The target is a RICIN domain-containing protein from Nonomuraea.

Target sequence: MTPVSLLRRLTCLIAAAGLSLGLASSAQATTMLKADPNPAVWSWVDENRTYKIDNVVTGGHLVPEGWGLNSTEGLPIYSAVSDAGNGWKFQQRRHSDGWAYHQIKNIHTNRCIKPGPLGGLNRTLVIQVACNTSDSSQYWRVERSPYNRDEVQFVNHSSGEAFRPWTDVNVDQWVFLTNPGVRATYWALDAV

Starting binder sequence: MSQELIDTEVFEVEVDGKTYTVMILIYLAKRSETEYDYLILIIIYNENGRVVDRKEIRIRVRLR

Modelled complex:
Amino acid sequence: MTPVSLLRRLTCLIAAAGLSLGLASSAQATTMLKADPNPAVWSWVDENRTYKIDNVVTGGHLVPEGWGLNSTEGLPIYSAVSDAGNGWKFQQRRHSDGWAYHQIKNIHTNRCIKPGPLGGLNRTLVIQVACNTSDSSQYWRVERSPYNRDEVQFVNHSSGEAFRPWTDVNVDQWVFLTNPGVRATYWALDAV
Amino acid sequence: MSQELIDTEVFEVEVDGKTYTVMILIYLAKRSETEYDYLILIIIYNENGRVVDRKEIRIRVRLR
Repeated sequence: MTPVSLLRRLTCLIAAAGLSLGLASSAQATTMLKADPNPAVWSWVDENRTYKIDNVVTGGHLVPEGWGLNSTEGLPIYSAVSDAGNGWKFQQRRHSDGWAYHQIKNIHTNRCIKPGPLGGLNRTLVIQVACNTSDSSQYWRVERSPYNRDEVQFVNHSSGEAFRPWTDVNVDQWVFLTNPGVRATYWALDAV
Repeated sequence: MSQELIDTEVFEVEVDGKTYTVMILIYLAKRSETEYDYLILIIIYNENGRVVDRKEIRIRVRLR
């Protein structure tokens, strides 16, 4: 892989993107969810609180990659041994399909999470992006565990999937989207 | 602050029997009628997604 090949691809993308691609994104993003008219009835989380989010299997902390860099747009979130960066707010409560949905925003990067590209093993990563209230893929319902009511999973509105750490061991590692209801898709929420 | 993410590529490479993942993020940092400034962030992860290296490249493309 050479920088020249990247530069040539980038130049081609500029010429093409300048003509057409922005309009298609906007057209797809309109009004998937409506504002919750009675948030107290559906409040599984308090949108006025900051939460720490920790995996119930590994004990790992949910944190954004690149915290402290000039840009974190598009970078993954991951499960970490260190608690630094583990601060999350739920916002923009919306109602759909009998559920309340929220954007999940990191308090340090001010970015919301959504499904990302495929990573290793053909697993879908979770990435952080500028919060966009019209992007339904940034919305997650907080679903309680049927086995322990103090544990929750976060199910994506667009994919129906929930994220878990890459492995069952507590190391710095990606999270990935998989079927909800797996033990490792559950997390403890601790208001701070 | 005005950096827009315009592309992300992810692929695996093997070096000496070990698998790494390369993520390339391309941001548009500046756009004018005479030039585009891009920021390219290249991140190398080990098999579990831990960052093992990171590089930043700035590219200016002049239109005229």

Every structure and effect on binding described here comes from computation, not experiment.

In round 1, the binder is modified through p.Leu25Val + p.Ile26Leu, and its predicted affinity falls. In the second strand, Leu25 rests against target Gly74 and Leu75, while Ile26 has no stable partner. The variant cannot be placed reliably on the target, and neither mutation can be singled out. The starting design remains the running best.

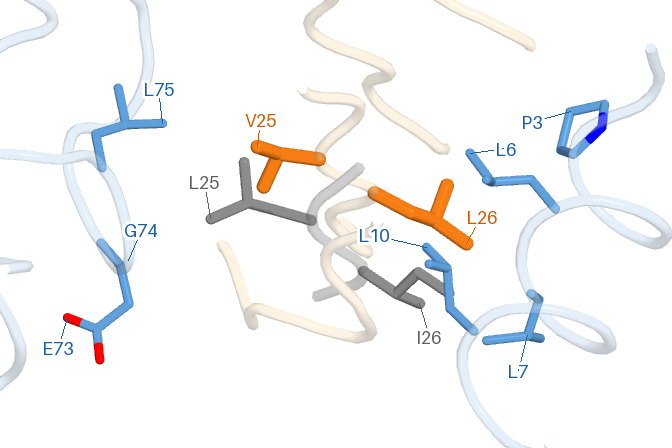
p.Leu25Val + p.Ile26Leu near target Gly74 and Leu75, with old side chains gray, new ones orange and target residues blue. Only one of the repeated predictions is pictured each time, with dashes for its possible hydrogen bonds; the text follows the consensus of the predictions, so the two can differ.

Round 2, p.Met23Leu + p.Tyr45Arg, yields what is expected to be a far worse binder. Met23 lies against target Pro76. Tyr45, in the third strand, hydrogen-bonds to target Glu65 and contacts it and Trp174. Arginine could pair with Glu65 but lacks the aromatic ring, and no dependable binding mode emerges.

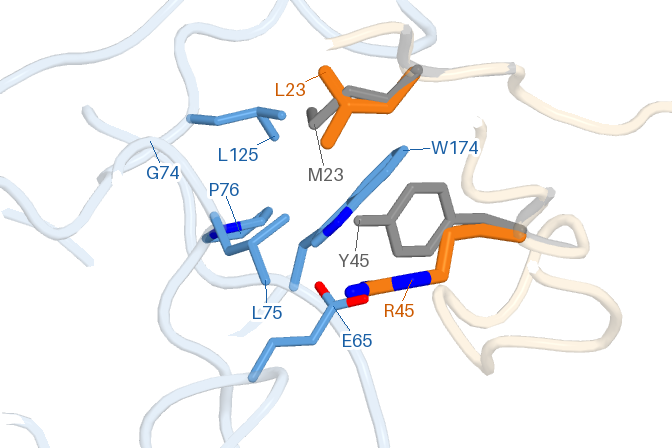
p.Met23Leu + p.Tyr45Arg overlaid on the earlier pose, near target Glu65, Pro76 and Trp174.

Introduced in round 3, p.Arg50Lys gives a greatly improved predicted affinity. Both side chains touch target Asp172 from a binder loop, and both complement its negative charge. The binder repositions, but the unchanged contact does not explain the gain. Lys50 is carried forward.

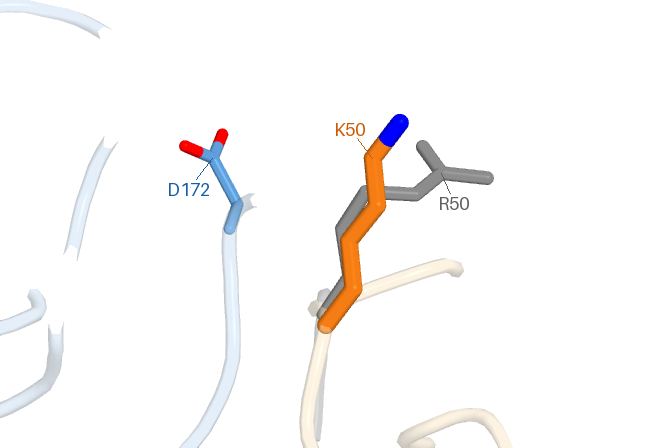
p.Arg50Lys beside target Asp172.

In round 4, modelled binding after p.Gln3Leu + p.Val51Lys moves sharply downward from the running best. Near the N terminus, Leu3 touches target Ser71 but cannot form the hydrogen bond that Gln3 makes. Loop residue Val51 sits against target Glu65, which Lys51 only grazes despite its opposite charge. Binder Glu12 gains contacts with target Gly120 and Leu121, while binder Tyr27, Leu41 and Asn48 lose their packing against target Ser71, Leu75 and Trp166, respectively.

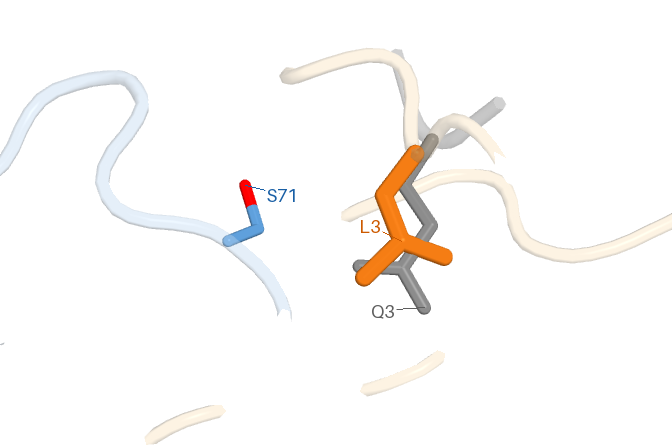
p.Gln3Leu beside target Ser71, with the old binder overlaid on the new pose.

If the binder undergoes p.Val10Phe + p.Val51Asn, as in round 5, its complex is predicted to form much less readily. In the first strand, Phe10 keeps valine's contact with target Pro117 and also reaches Gly119. Asn51 adds a hydrogen bond to target Glu65. However, the binder shifts and its Asn48 again leaves target Trp166, so local gains may come at the loop's expense.

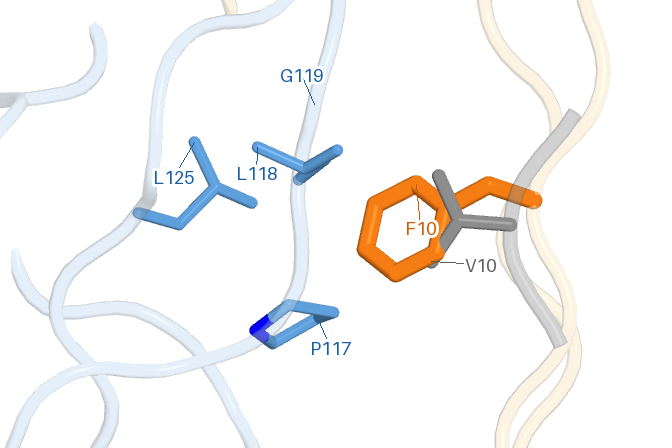
p.Val10Phe near target Pro117 and Gly119.

Round 6 modifies the binder through p.Leu25Phe + p.Lys50Arg, and computed affinity falls steeply. Phe25 still covers target Gly74 and Leu75, Arg50 still meets target Asp172, and binder Met23 gains target Leu125 as the pose changes. These contacts do not explain the loss, although round 3 suggests that restoring arginine contributes.

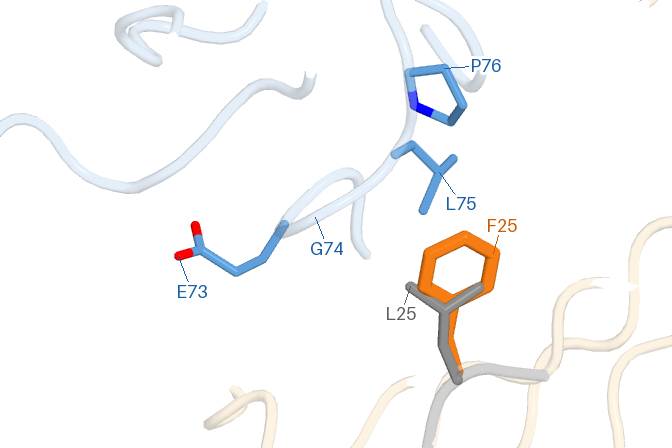
p.Leu25Phe near target Gly74 and Leu75, with the old binder overlaid on the new pose.

Round 7, p.Leu25Val + p.Leu39Gln, is predicted to be a roughly neutral change. The shorter Val25 gives up leucine's packing and only brushes target Glu73 and Leu75. Position 39, in the third strand, trades a marginal contact with target Ser71 for one with Asn70. The binder moves, and its Glu56 loses a hydrogen bond to that asparagine. Leu25 therefore seems dispensable in this setting, but neither mutation is kept.

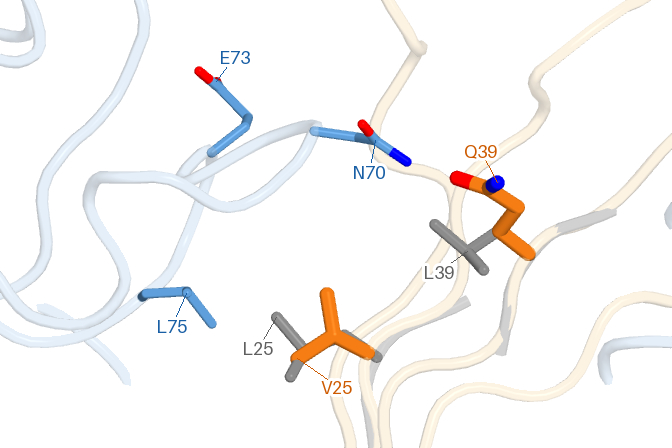
p.Leu25Val + p.Leu39Gln near target Asn70, Glu73 and Leu75, with the old binder overlaid on the new pose.

Introduced in round 8, p.Gly49Asp leaves predicted affinity severely compromised. Gly49 lies in the loop between Asn48 and Lys50, just touching target Gln173 and Trp174, and the variant has no reliable placement. The loop may need glycine's small size or its access to unusual backbone angles.

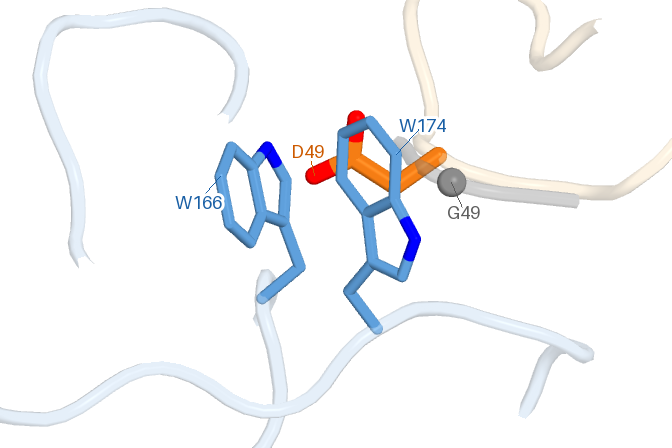
p.Gly49Asp overlaid on the earlier pose, near target Trp166 and Trp174.

In round 9, modelled binding after p.Tyr45Val + p.Val51Arg moves far downward. Val45 retains target Trp174 but loses Glu65, with which Arg51 now forms a salt bridge. In the altered pose, binder Glu12 gains target Gly120 and Leu121, and binder Met23 gains Trp174. Meanwhile, binder Asn48 loses target Trp166 and its backbone hydrogen bond to Trp174, and binder Lys50 leaves target Asp172. The salt bridge apparently cannot offset these losses.

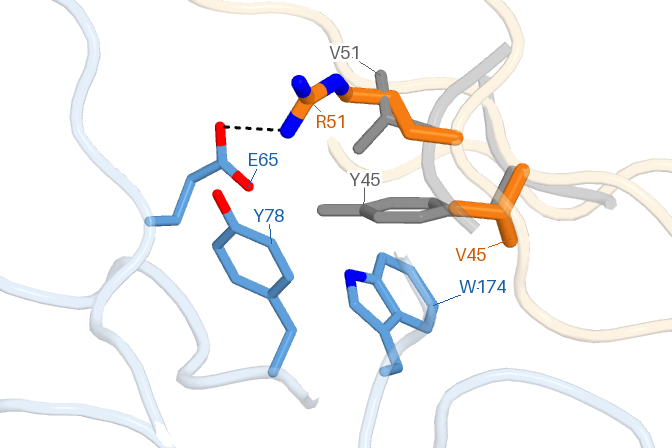
p.Tyr45Val + p.Val51Arg near target Glu65 and Trp174, with the old binder overlaid on the new pose.

With p.Asn48Asp + p.Lys50Glu in round 10, the complex is expected to form far less readily. Asn48 and Lys50 hold the loop against target Trp166, Trp174 and Asp172, and without them no credible pose is found. Placing acidic side chains near Asp172 plausibly causes repulsion.

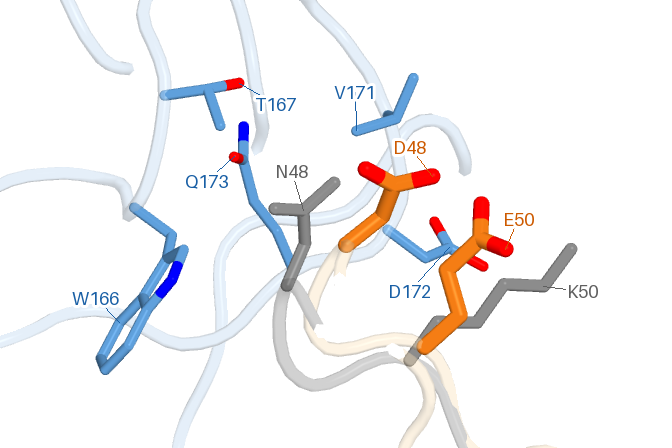
p.Asn48Asp + p.Lys50Glu overlaid on the earlier pose, near target Trp166 and Asp172.

Through p.Gln3Met + p.Ile43Thr, round 11 modifies the binder, and its predicted affinity rises. The flexible Met3 replaces a hydrogen bond to target Ser71 with packing against Asn70. In the third strand, Ile43 skims target Glu65 and Leu75, whereas Thr43 has no lasting contact. Binder Tyr45 gains target Pro76, while binder Leu25 and Lys50 lose target Gly74 and Asp172, respectively. These exchanges do not clearly explain the gain, and both mutations are carried forward.

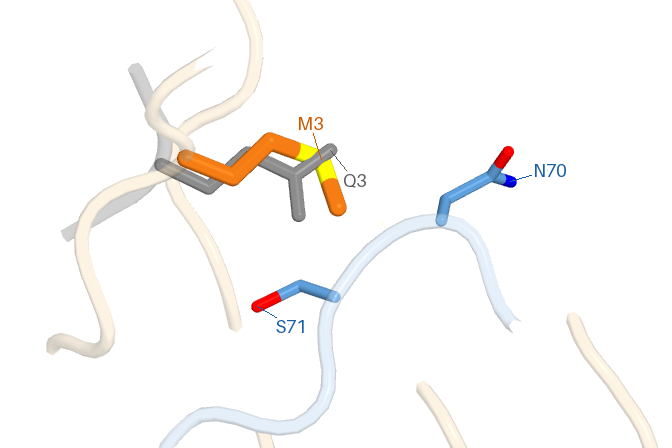
p.Gln3Met near target Asn70 and Ser71.

Round 12, p.Gly49Ile + p.Glu56Val, gives what is expected to be a much poorer binder. In the running best, the Gly49 backbone hydrogen-bonds to target Tyr78, and Glu56, in the fourth strand, only grazes target Asn70. The variant cannot be positioned with confidence. Together with round 8, this suggests that position 49 accommodates neither a charged nor a hydrophobic side chain, although Val56 may contribute.

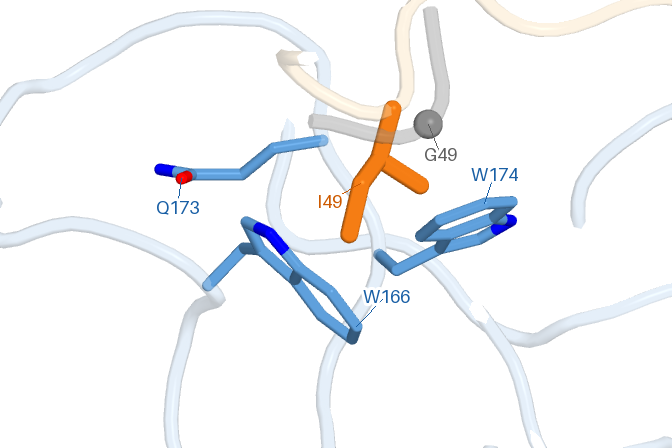
p.Gly49Ile overlaid on the earlier pose, near target Trp166, Gln173 and Trp174.

Introduced in round 13, p.Leu5Phe + p.Arg54Lys gives a heavily compromised computed affinity. Leu5, in the first strand, lies against target Glu73. Arg54, in the fourth, forms a salt bridge with target Glu65 and rests on Leu69. No trustworthy pose results. Lysine keeps the charge but may lack the necessary reach, or phenylalanine may be too bulky.

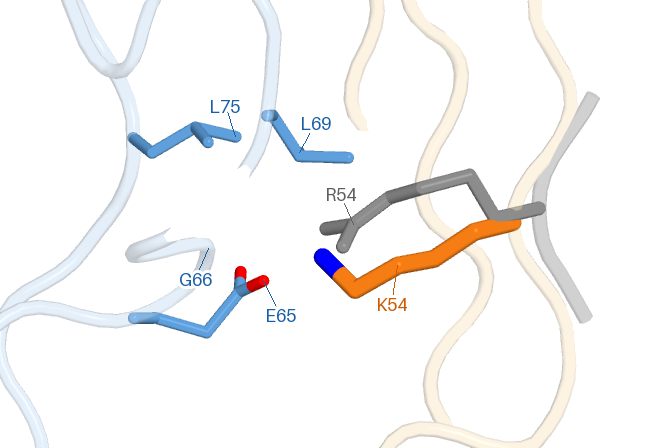
p.Arg54Lys overlaid on the earlier pose, near target Glu65 and Leu69.

In round 14, modelled binding after p.Thr21Tyr + p.Arg58Tyr moves upward. In the second strand, Tyr21 keeps threonine's contact with target Trp174 and extends to Gly120, whose lack of a side chain lets a ring approach closely. In the fourth strand, Tyr58 hydrogen-bonds to target Asn70, which Arg58 scarcely reaches. As the binder resettles, its Lys50 regains target Asp172 and its Tyr45 leaves target Pro76. Either tyrosine may help, and both join the running best.

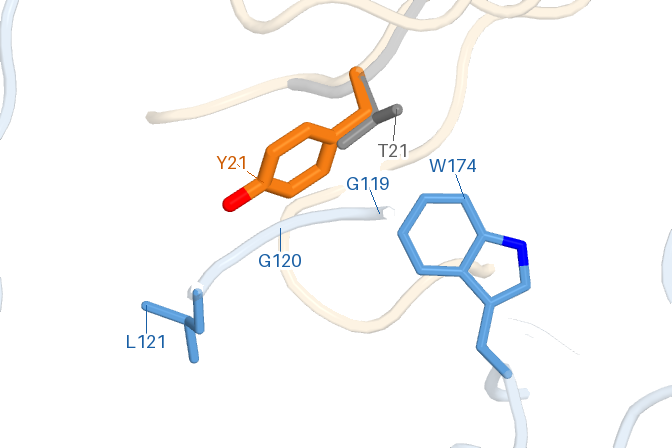
p.Thr21Tyr near target Gly120 and Trp174, with the old binder overlaid on the new pose.

If the binder undergoes p.Tyr21Thr + p.Tyr45His, as in round 15, the complex is predicted to form much less readily. Both new residues touch target Trp174, but Thr21 loses target Gly120 and His45 loses target Glu65. The pose changes, bringing binder Glu12 to target Gly120 and Leu121, and binder Leu25 to target Gly74. As in round 9, a shorter residue at position 45 seems unable to span Glu65 and Trp174.

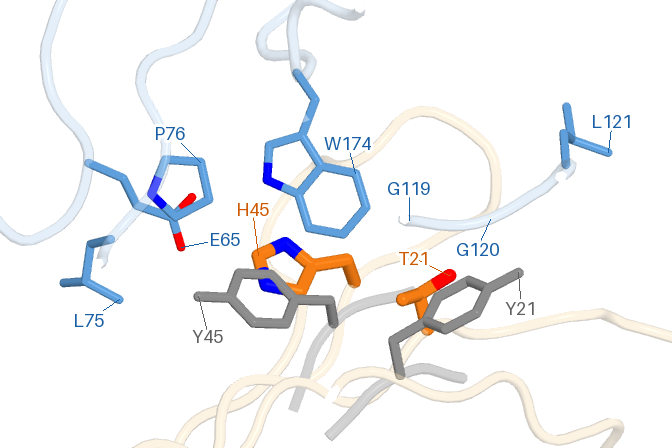
p.Tyr21Thr + p.Tyr45His near target Glu65, Gly120 and Trp174.

Round 16 modifies the binder through p.Arg62Glu, and predicted affinity holds about steady. Neither side chain, late in the fourth strand, keeps contact with the target, which probably explains why charge reversal is tolerated despite a shift in pose. The mutation is not retained.

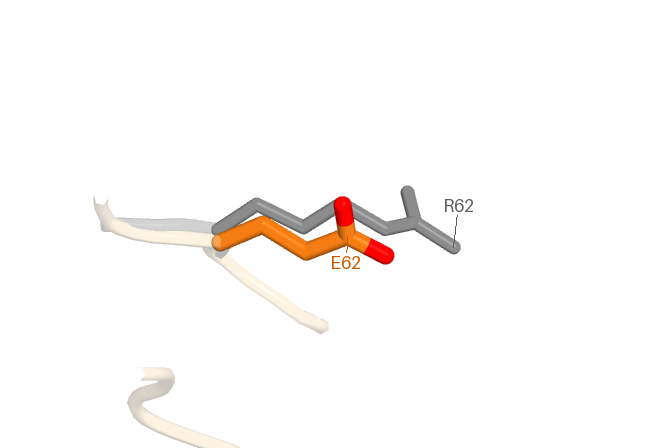
p.Arg62Glu, with no target residue close enough to be drawn.

Round 17, p.Tyr21Leu + p.Lys50Glu, produces what is expected to be a far weaker binder. It removes the ring against target Gly120 and Trp174 and again puts an acid where lysine meets target Asp172. The binding mode is uncertain, and the mutations' effects cannot be separated.

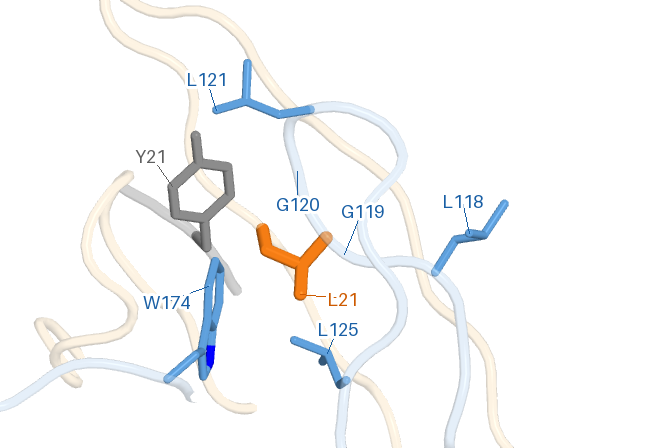
p.Tyr21Leu near target Gly120 and Trp174.

The best design overall is that of round 14, carrying p.Gln3Met + p.Thr21Tyr + p.Ile43Thr + p.Arg50Lys + p.Arg58Tyr. It is predicted to bind far better than the starting design, with a confidently modelled interface.

Final binder sequence: MSMELIDTEVFEVEVDGKTYYVMILIYLAKRSETEYDYLILITIYNENGKVVDRKEIYIRVRLR

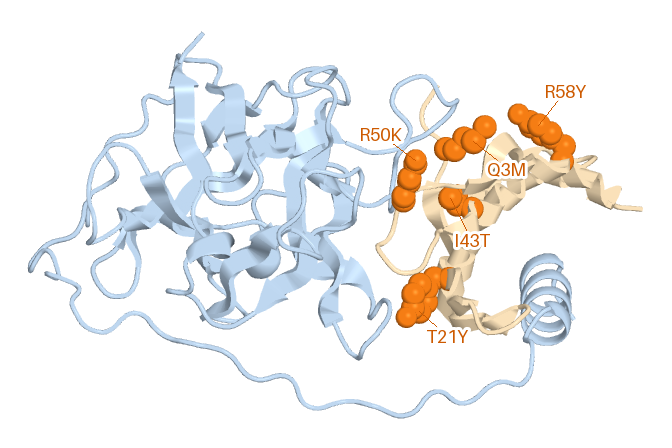
The final complex, with the target pale blue, the binder pale orange and side chains that differ from the start as orange spheres.

The predictions favor a binder whose loop fits closely against target Trp166, Asp172 and Trp174, using Asn48, a glycine at 49 and lysine rather than arginine at 50. Only the last two preferences rest on single mutations. Around target Glu65, they favor a tyrosine at binder position 45 that also reaches Trp174, a small nonpolar Val51 and a salt-bridging Arg54. The best design also offers tyrosines at 21, against target Gly120 and Trp174, and at 58, hydrogen-bonded to target Asn70, beside which Met3 packs.

Hydrophobic binder residues Leu5, Val10, Met23, Leu25, Tyr27 and Leu41 cover the target's Leu69 to Pro76 loop and Pro117. Binder Ile24, Tyr38 and Ile40 meet the target's N-terminal helix, where binder Asp7 pairs with target Arg8, though these contacts go untested. The predictions argue against acidic residues at binder positions 48 to 50, against replacing Gly49 or Tyr45, and against polar or charged residues at 51, which in every variant tried accompany the loss of Asn48's contact with target Trp166.